Single and paired replacements in a minibinder for a TriTu family immunity protein

The target was a TriTu family immunity protein from Pseudomonas.

Target sequence: MFIEILAWLDVNSKRKLELNENELSSSAVINIDDECNLARLTLWDDDSCVIEAVNVDTGSYIINERYEIKDLQGFIDVFGKFNAVLK

Starting binder sequence: SRPRRARPLADFFVGMRQEDAIRLKAALREAGVRVLNVEVVKDPLFRYLLENPDPNTRRLEPPPEEGGELIRFLVVEERAARALAVIERFLAQ

A model of the two together, with the target as the first chain:
């Protein structure tokens, strides 16, 4: 379902999606680097997804969670959580 | 209904070539440590984390090797001590 999620992101996300393919893994990454936050959503070709964010002023994780995605709605929920961090 | 809490995770950042990272992943698995994800480190978040380490997460931060890359290995925290021992043995040869 990795491909289905990527298609959804292409239509529904306005953020740059960086595709990575190498000997170690295949993944899609959304990086956010603003004045106060460094954040990253990584979707792996095994349908695992990691959302990570730190507040650069405090040095603390805002979120640091790993999910195994079972269906598109499950990903949409994780993506919504990731975006909520960045408001 | 309520989402299950994920187990705590541990990051290991290790300088090596990608070919060596594949072999280390196999060595970790043989020692009973499942690597959940592995990747080349190049994103701004990781640069920040290396400069501002989380004291509650065990990390190994060797200097980057010339010609190699910085590789992230993600494991469950419960296996972090065993993972560290395997990584150290691997890097020693």
């Amino acid at each position: 379902m990795f491909i289905e999620i990527l298609a959804w992101l292409d239509v529904n996300s306005k953020r740059k999606l960086e595709l990575n393919e190498n000997e170690l893994s295949s993944s899609a990454v959304i990086n956010i680097d603003d004045e106060c936050n460094l954040a990253r959503l990584t979707l792996w070709d095994d349908d695992s997804c990691v959302i990570e964010a730190v507040n650069v002023d405090t040095g603390s994780y805002i979120i640091n969670e790993r999910y195994e995605i079972k269906d598109l709605q499950g990903f949409i929920d994780v993506f919504g959580k990731f975006n909520a961090v960045l408001k | 209904s309520r989402p299950r809490r994920a187990r705590p995770l541990a990051d290991f950042f290790v300088g090596m070539r990608q070919e060596d990272a594949i072999r280390l992943k196999a060595a970790l698995r043989e020692a009973g440590v499942r690597v959940l994800n592995v990747e080349v480190v190049k994103d701004p978040l990781f640069r920040y984390l290396l400069e501002n380490p989380d004291p509650n997460t065990r990390r190994l931060e060797p200097p980057p090797e010339e010609g190699g890359e910085l590789i992230r290995f993600l494991v469950v925290e419960e296996r972090a001590a065993r993972a560290l021992a395997v990584i150290e043995r691997f890097l020693a040869q």

All structures and outcomes described here were predicted by computation, and none was measured in an experiment.

1. The binder replacement E39->K was predicted to destabilize the complex greatly. From the binder's second strand, E39 had formed a salt bridge with target R40 and rested against target W44. With lysine, no reliable bound model emerged, plausibly because attraction to R40 had become repulsion. The starting design remained the current lead.

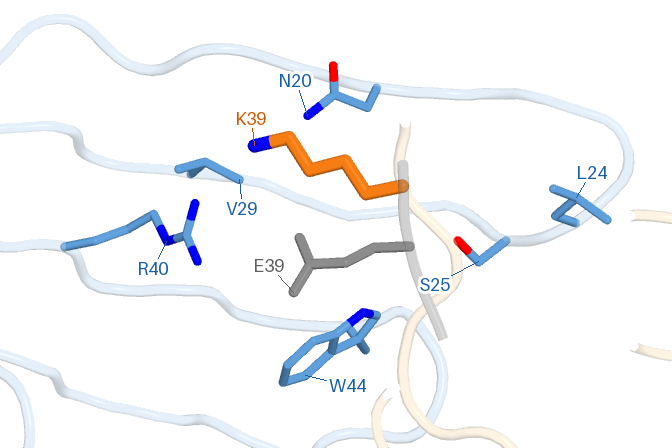
E39->K near target R40 and W44, with the old side chain gray, the new one orange and target residues blue. Each close-up shows one of several predicted models, with close polar atoms joined by dashes; the description keeps to bonds found in a majority of the models.

2. With F46->T, in the binder's second helix, the variant ranked far lower. Phenylalanine had lain against target R40, whereas threonine hydrogen-bonded to it, and hydrogen bonds elsewhere to target N20 and R66 disappeared. An aromatic face probably suited arginine's flat, charged group better than a small hydroxyl did.

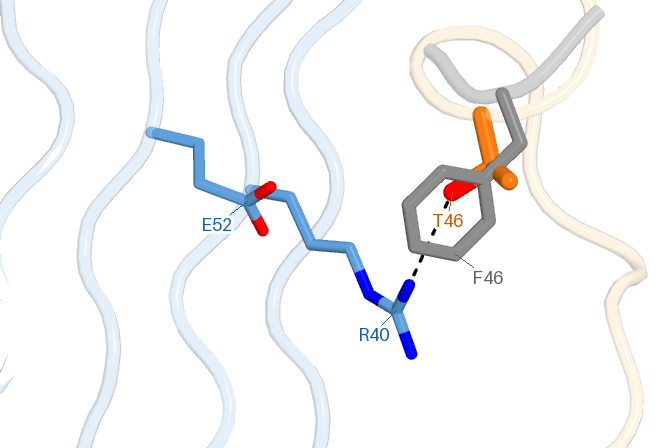
F46->T beside target R40 and E52.

3. After L45->Q, in the same helix, the modelled interface deteriorated. Leucine had touched target L38, R40, E52 and V54. Glutamine kept only L38 and added a hydrogen bond to target N31, apparently a poor exchange for broad nonpolar packing.

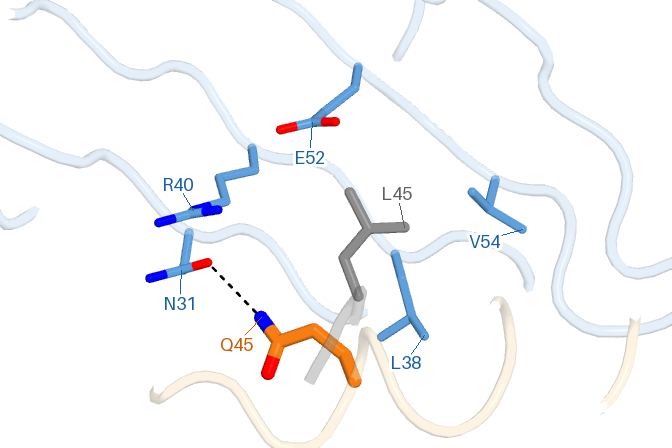
L45->Q among target N31, L38, R40, E52 and V54.

4. The N37->S variant was predicted to bind more weakly. On the second strand, binder N37 had touched target W44 and hydrogen-bonded to target S48 and R66. The shorter serine retained only W44, and binder E39 lost its own contact with that ring, so reduced packing may have compounded the missing bonds.

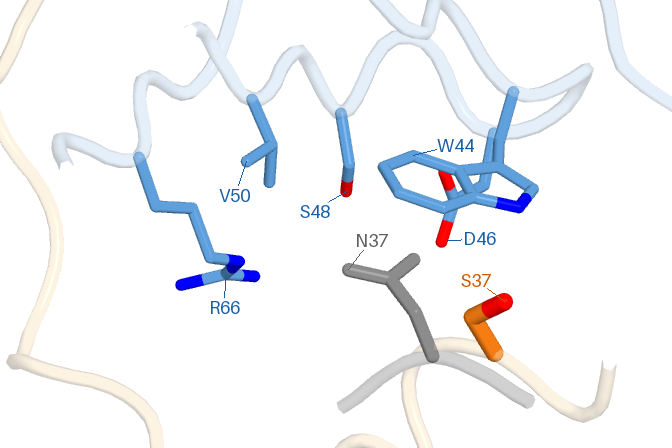
N37->S facing target W44, S48 and R66.

5. Together, L36->F and L45->F were predicted to be damaging. On the second strand, binder F36 met target R66 as leucine had, while F45 added target A39 to the old contacts. However, binder N37 lost both hydrogen bonds. The extra bulk may have shifted the strand, though neither replacement could be blamed alone.

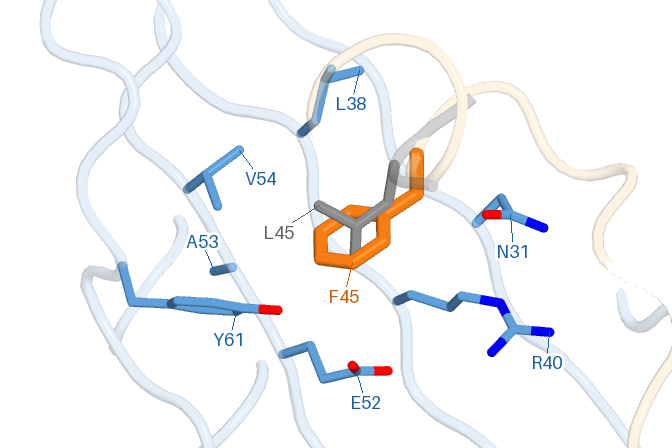
L45->F among target L38, R40, E52 and V54.

6. A21->S, in the binder's first helix, ranked lower. Alanine had nestled against target L24, which serine only grazed, and the backbone hydrogen bond from binder V38 to target S25 was lost. A polar hydroxyl was probably a poor neighbour for the nonpolar leucine.

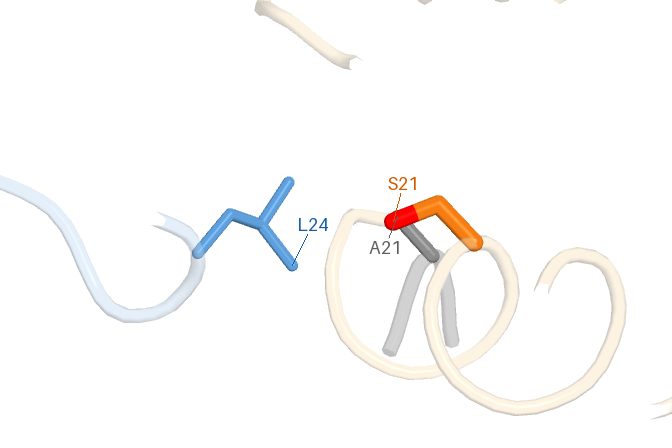
A21->S next to target L24.

7. The variant combining N37->R and F46->Y was predicted to bind far more weakly. It had no dependable bound structure, leaving the old contacts with target W44, S48, R66 and R40 untraceable. Placing an arginine near target R66 could have caused repulsion, but the tyrosine's added hydroxyl might also have interfered.

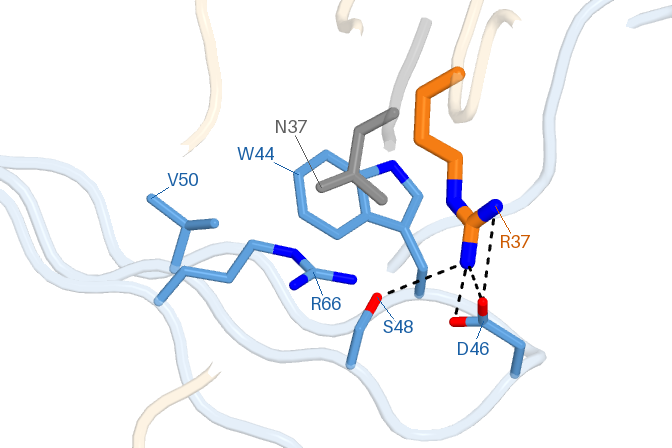
N37->R near target W44, S48 and R66.

8. N37->Q with Y48->L was predicted to be tolerated, ranking about level with the current lead. Binder Q37 kept target W44 and S48 but lost the bond to R66. In the second helix, binder L48 still touched target L38, V54 and V56, giving up tyrosine's contact with G59 and its bond to the V56 backbone. New packing elsewhere, including binder L49 against target V54, may have compensated. Neither replacement was carried forward.

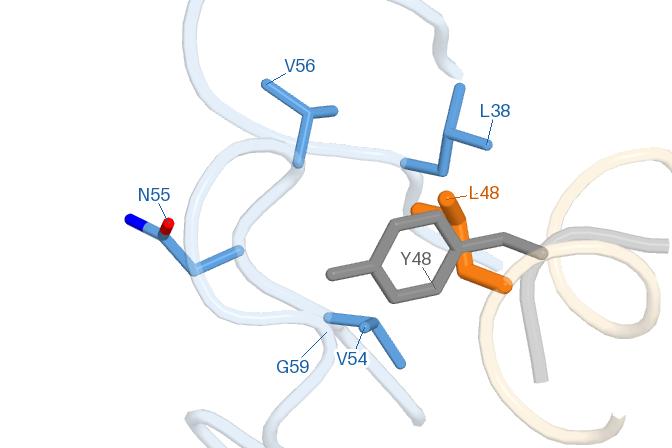
Y48->L beside target L38, V54, V56 and G59.

9. N37->V left the ranking essentially unchanged and was not kept. Valine touched target W44 but could not hydrogen-bond to target S48 or R66. Serine had lost the same bonds and fared worse, suggesting that a more hydrophobic contact with the tryptophan could offset their absence.

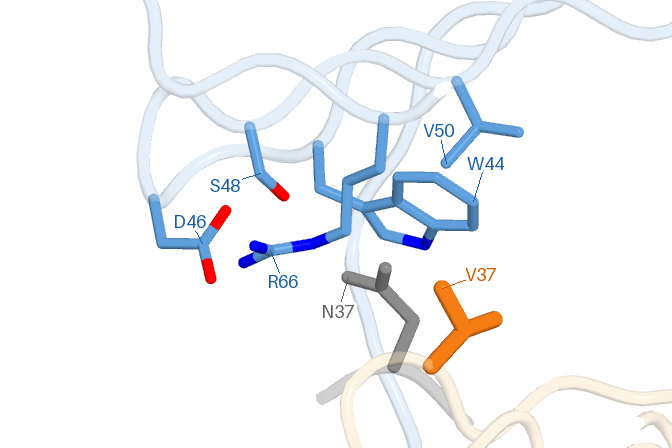
N37->V facing target W44, S48 and R66.

10. Pairing L9->M with L45->E was predicted to be severely damaging. Binder L9, on the first strand, had only brushed target R66, whereas L45 had packed against four target residues, including E52. The variant could not be placed with confidence. A carboxylate pressed against hydrophobic residues and another glutamate seemed the likelier cause, although it was not tested alone.

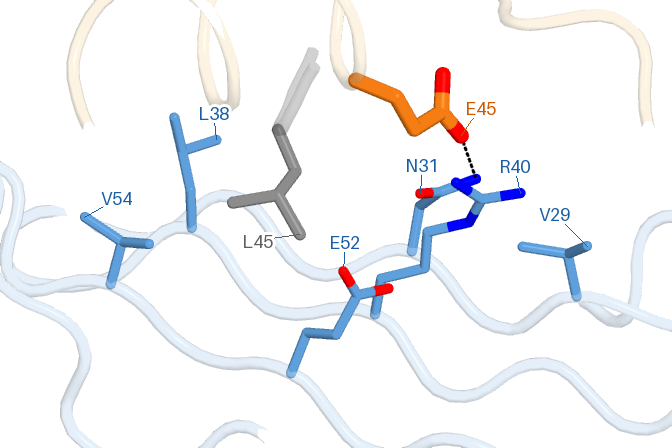
L45->E among target L38, R40, E52 and V54.

11. With E39->L and F46->E, the design ranked far lower. Both original binder residues had engaged target R40, one through charge and the other through its ring, and no convincing complex was found without them. An acid at position 46 apparently could not stand in for that arrangement.

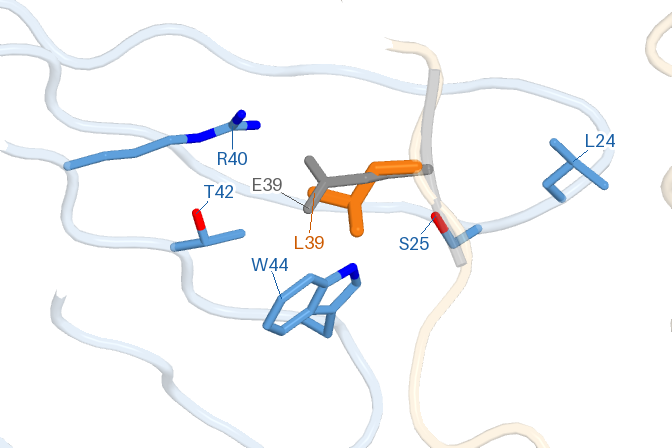
E39->L near target R40 and W44.

12. The variant combining N37->H and L45->F was predicted to bind more tightly. Binder H37 preserved the contact with target W44 and both hydrogen bonds to S48 and R66, as a ring with polar nitrogens can. Binder F45 kept all of leucine's partners and also reached target A39, A53 and Y61. Broader packing with intact hydrogen bonds plausibly explained the contrast with variant 5. Both replacements were carried forward in what became the current lead.

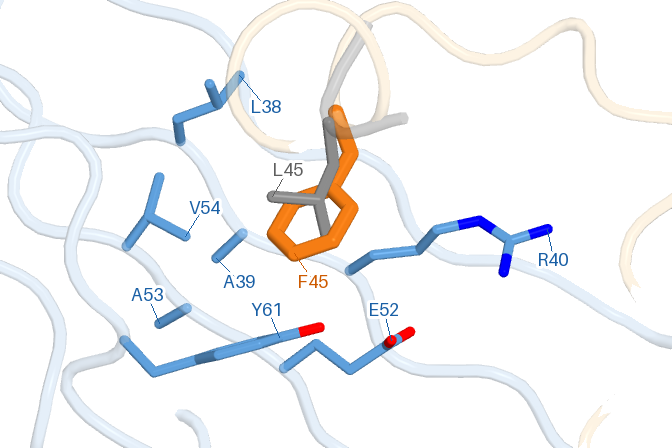
L45->F among target L38, A39, R40, E52, A53, V54 and Y61.

13. H37->S with F45->V was predicted to destabilize the complex sharply. No trustworthy bound arrangement remained. Both binder rings had given way to small side chains, which probably could not span target W44, S48 and R66 at one site or the patch from target L38 to Y61 at the other.

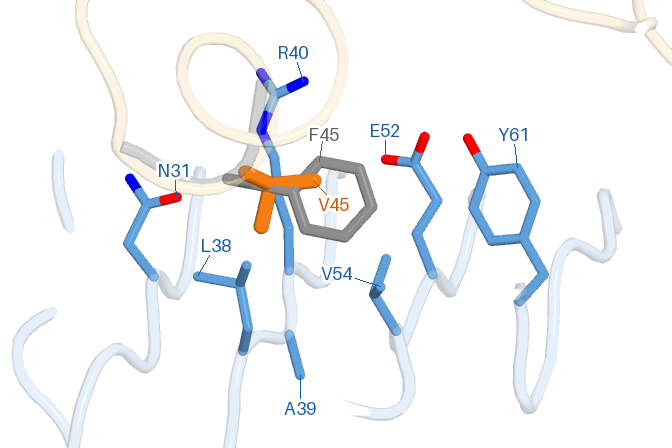
F45->V near target L38, R40, V54 and Y61.

14. On replacement H37->I, the modelled interface deteriorated. Isoleucine still leaned on target W44 but lost the hydrogen bonds to target S48 and R66. Nonpolar packing had apparently been enough to match asparagine in variant 9, yet it fell short of histidine here.

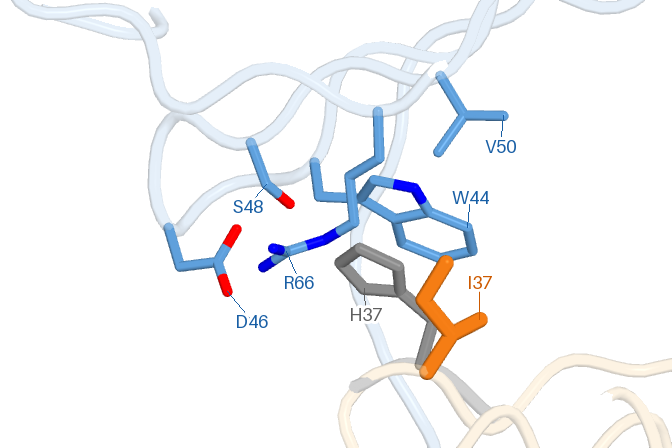
H37->I facing target W44, S48 and R66.

15. The D43->E and F45->L variant ranked lower. From a binder loop, D43 had formed a salt bridge with target R40 and a hydrogen bond with target N31. Glutamate lost both while staying near the negative target E18, suggesting that length mattered as well as charge. Binder L45 also gave up target A53 and Y61, so either replacement could have contributed.

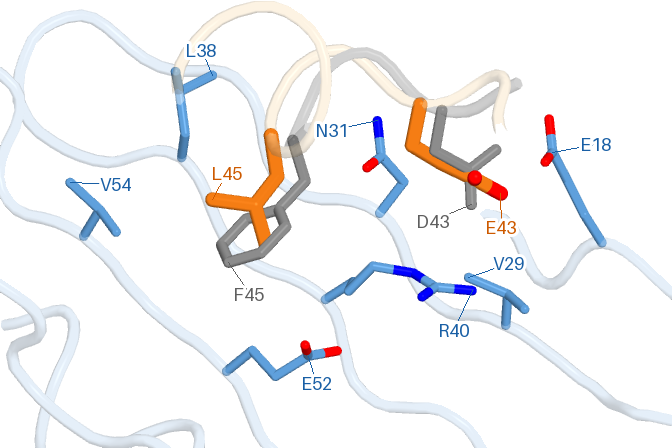
D43->E and F45->L near target E18, N31, L38, R40 and V54.

16. Introducing F46->I and L49->P was predicted to weaken binding greatly. Binder F46 had covered target R40 and L49 had touched target Y61, but the variant's placement was too uncertain to give new contacts. Proline, lacking a backbone amide hydrogen, may have disturbed the second helix, and losing the ring at 46 had already been costly in variant 2.

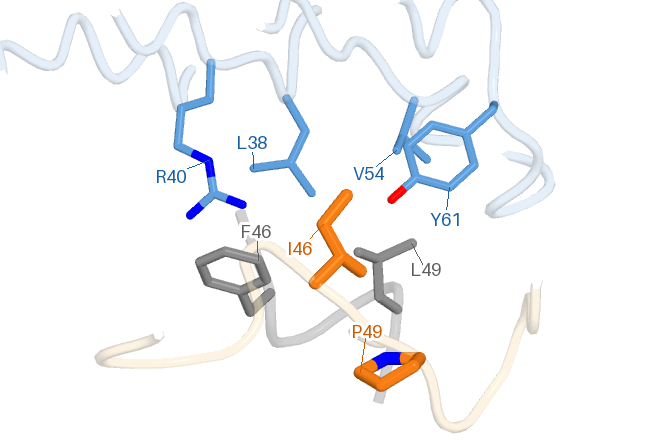
F46->I and L49->P beside target R40, V54 and Y61.

17. L36->H was predicted to be damaging. Binder L36 had rested against target R66, whereas histidine made only glancing contact with target D46 and R66. Leucine probably fitted better along the arginine's hydrocarbon stem.

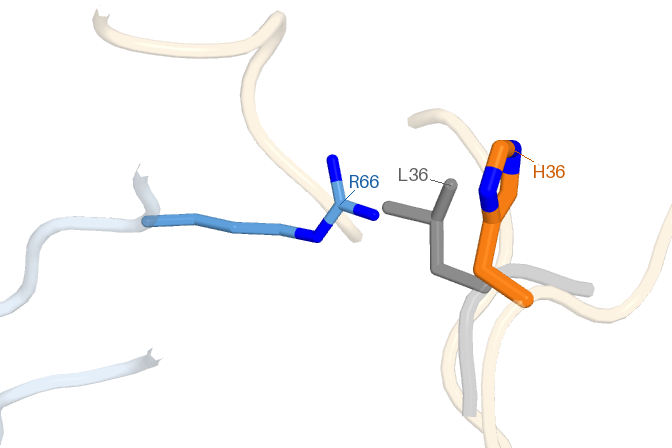
L36->H next to target R66.

18. Q18->R, in the first helix, was predicted to stabilize the complex. Binder Q18 had touched target L24. Arginine instead lay against the neighbouring target E23 and formed a salt bridge with it, a charge pairing that likely accounted for the gain. This variant became the current lead, with R18 joining H37 and F45.

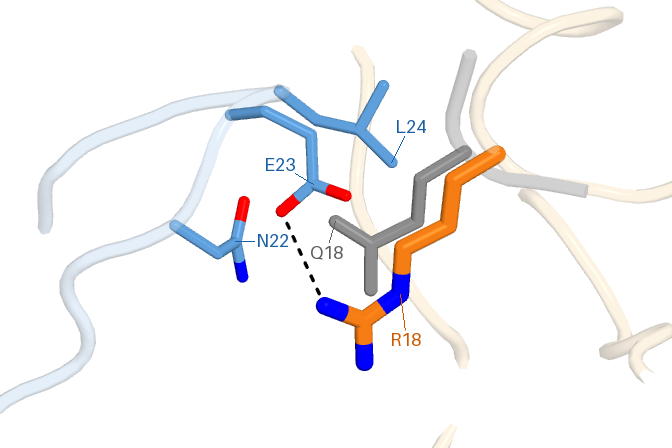
Q18->R beside target N22, E23 and L24.

19. The reversion H37->N ranked lower, and histidine stayed. Asparagine made the same contacts with target W44, S48 and R66, so these did not explain the difference. Elsewhere, binder F45 lost target A53 and Y61 while binder Y48 gained target V56, hinting that position 37 influenced how the second helix was seated. As a single replacement, this supported a contribution from histidine itself.

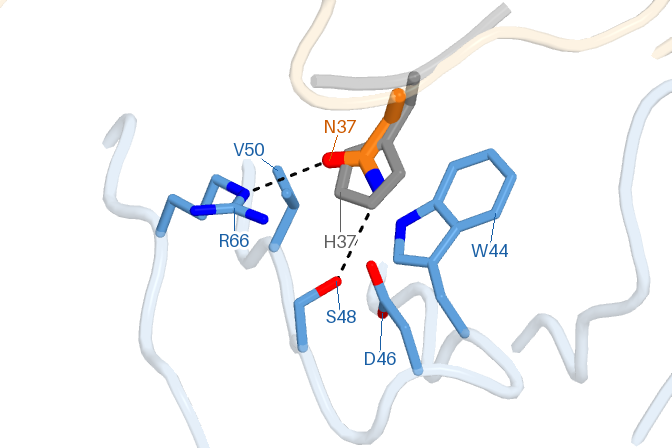
H37->N facing target W44, S48 and R66.

The best design overall was variant 18, carrying Q18->R, N37->H and L45->F. It ranked far higher than the starting design, and its interface was predicted with confidence.

Final binder sequence: SRPRRARPLADFFVGMRREDAIRLKAALREAGVRVLHVEVVKDPFFRYLLENPDPNTRRLEPPPEEGGELIRFLVVEERAARALAVIERFLAQ

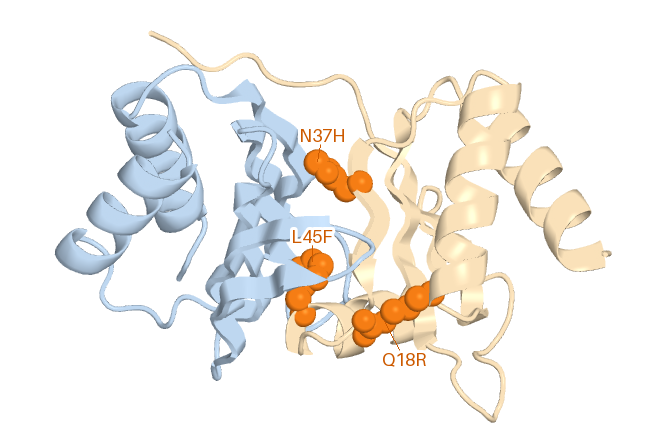
The final complex, with the target pale blue, the binder pale orange and side chains that differ from the start as orange spheres.

The predictions favored a binder that surrounded target R40 with a glutamate at 39, an aspartate at 43 and a phenylalanine at 46, with single replacements supporting positions 39 and 46. At binder position 45 they favored a large hydrophobic side chain for the patch around target L38, V54 and Y61, although phenylalanine's advantage was never isolated. Histidine did best at 37, combining packing against target W44 with hydrogen bonds to S48 and R66. Around these positions, the models preferred arginine at 18 opposite target E23, alanine at 21 against target L24 and leucine at 36 along target R66.

The predictions disfavored a positive charge at binder position 39, loss of the ring at 46, serine at 37 and polar replacements at 21, 36 or 45. Arginine at 37, a longer acid at 43 and proline at 49 also looked worth avoiding, though each was seen only alongside another replacement.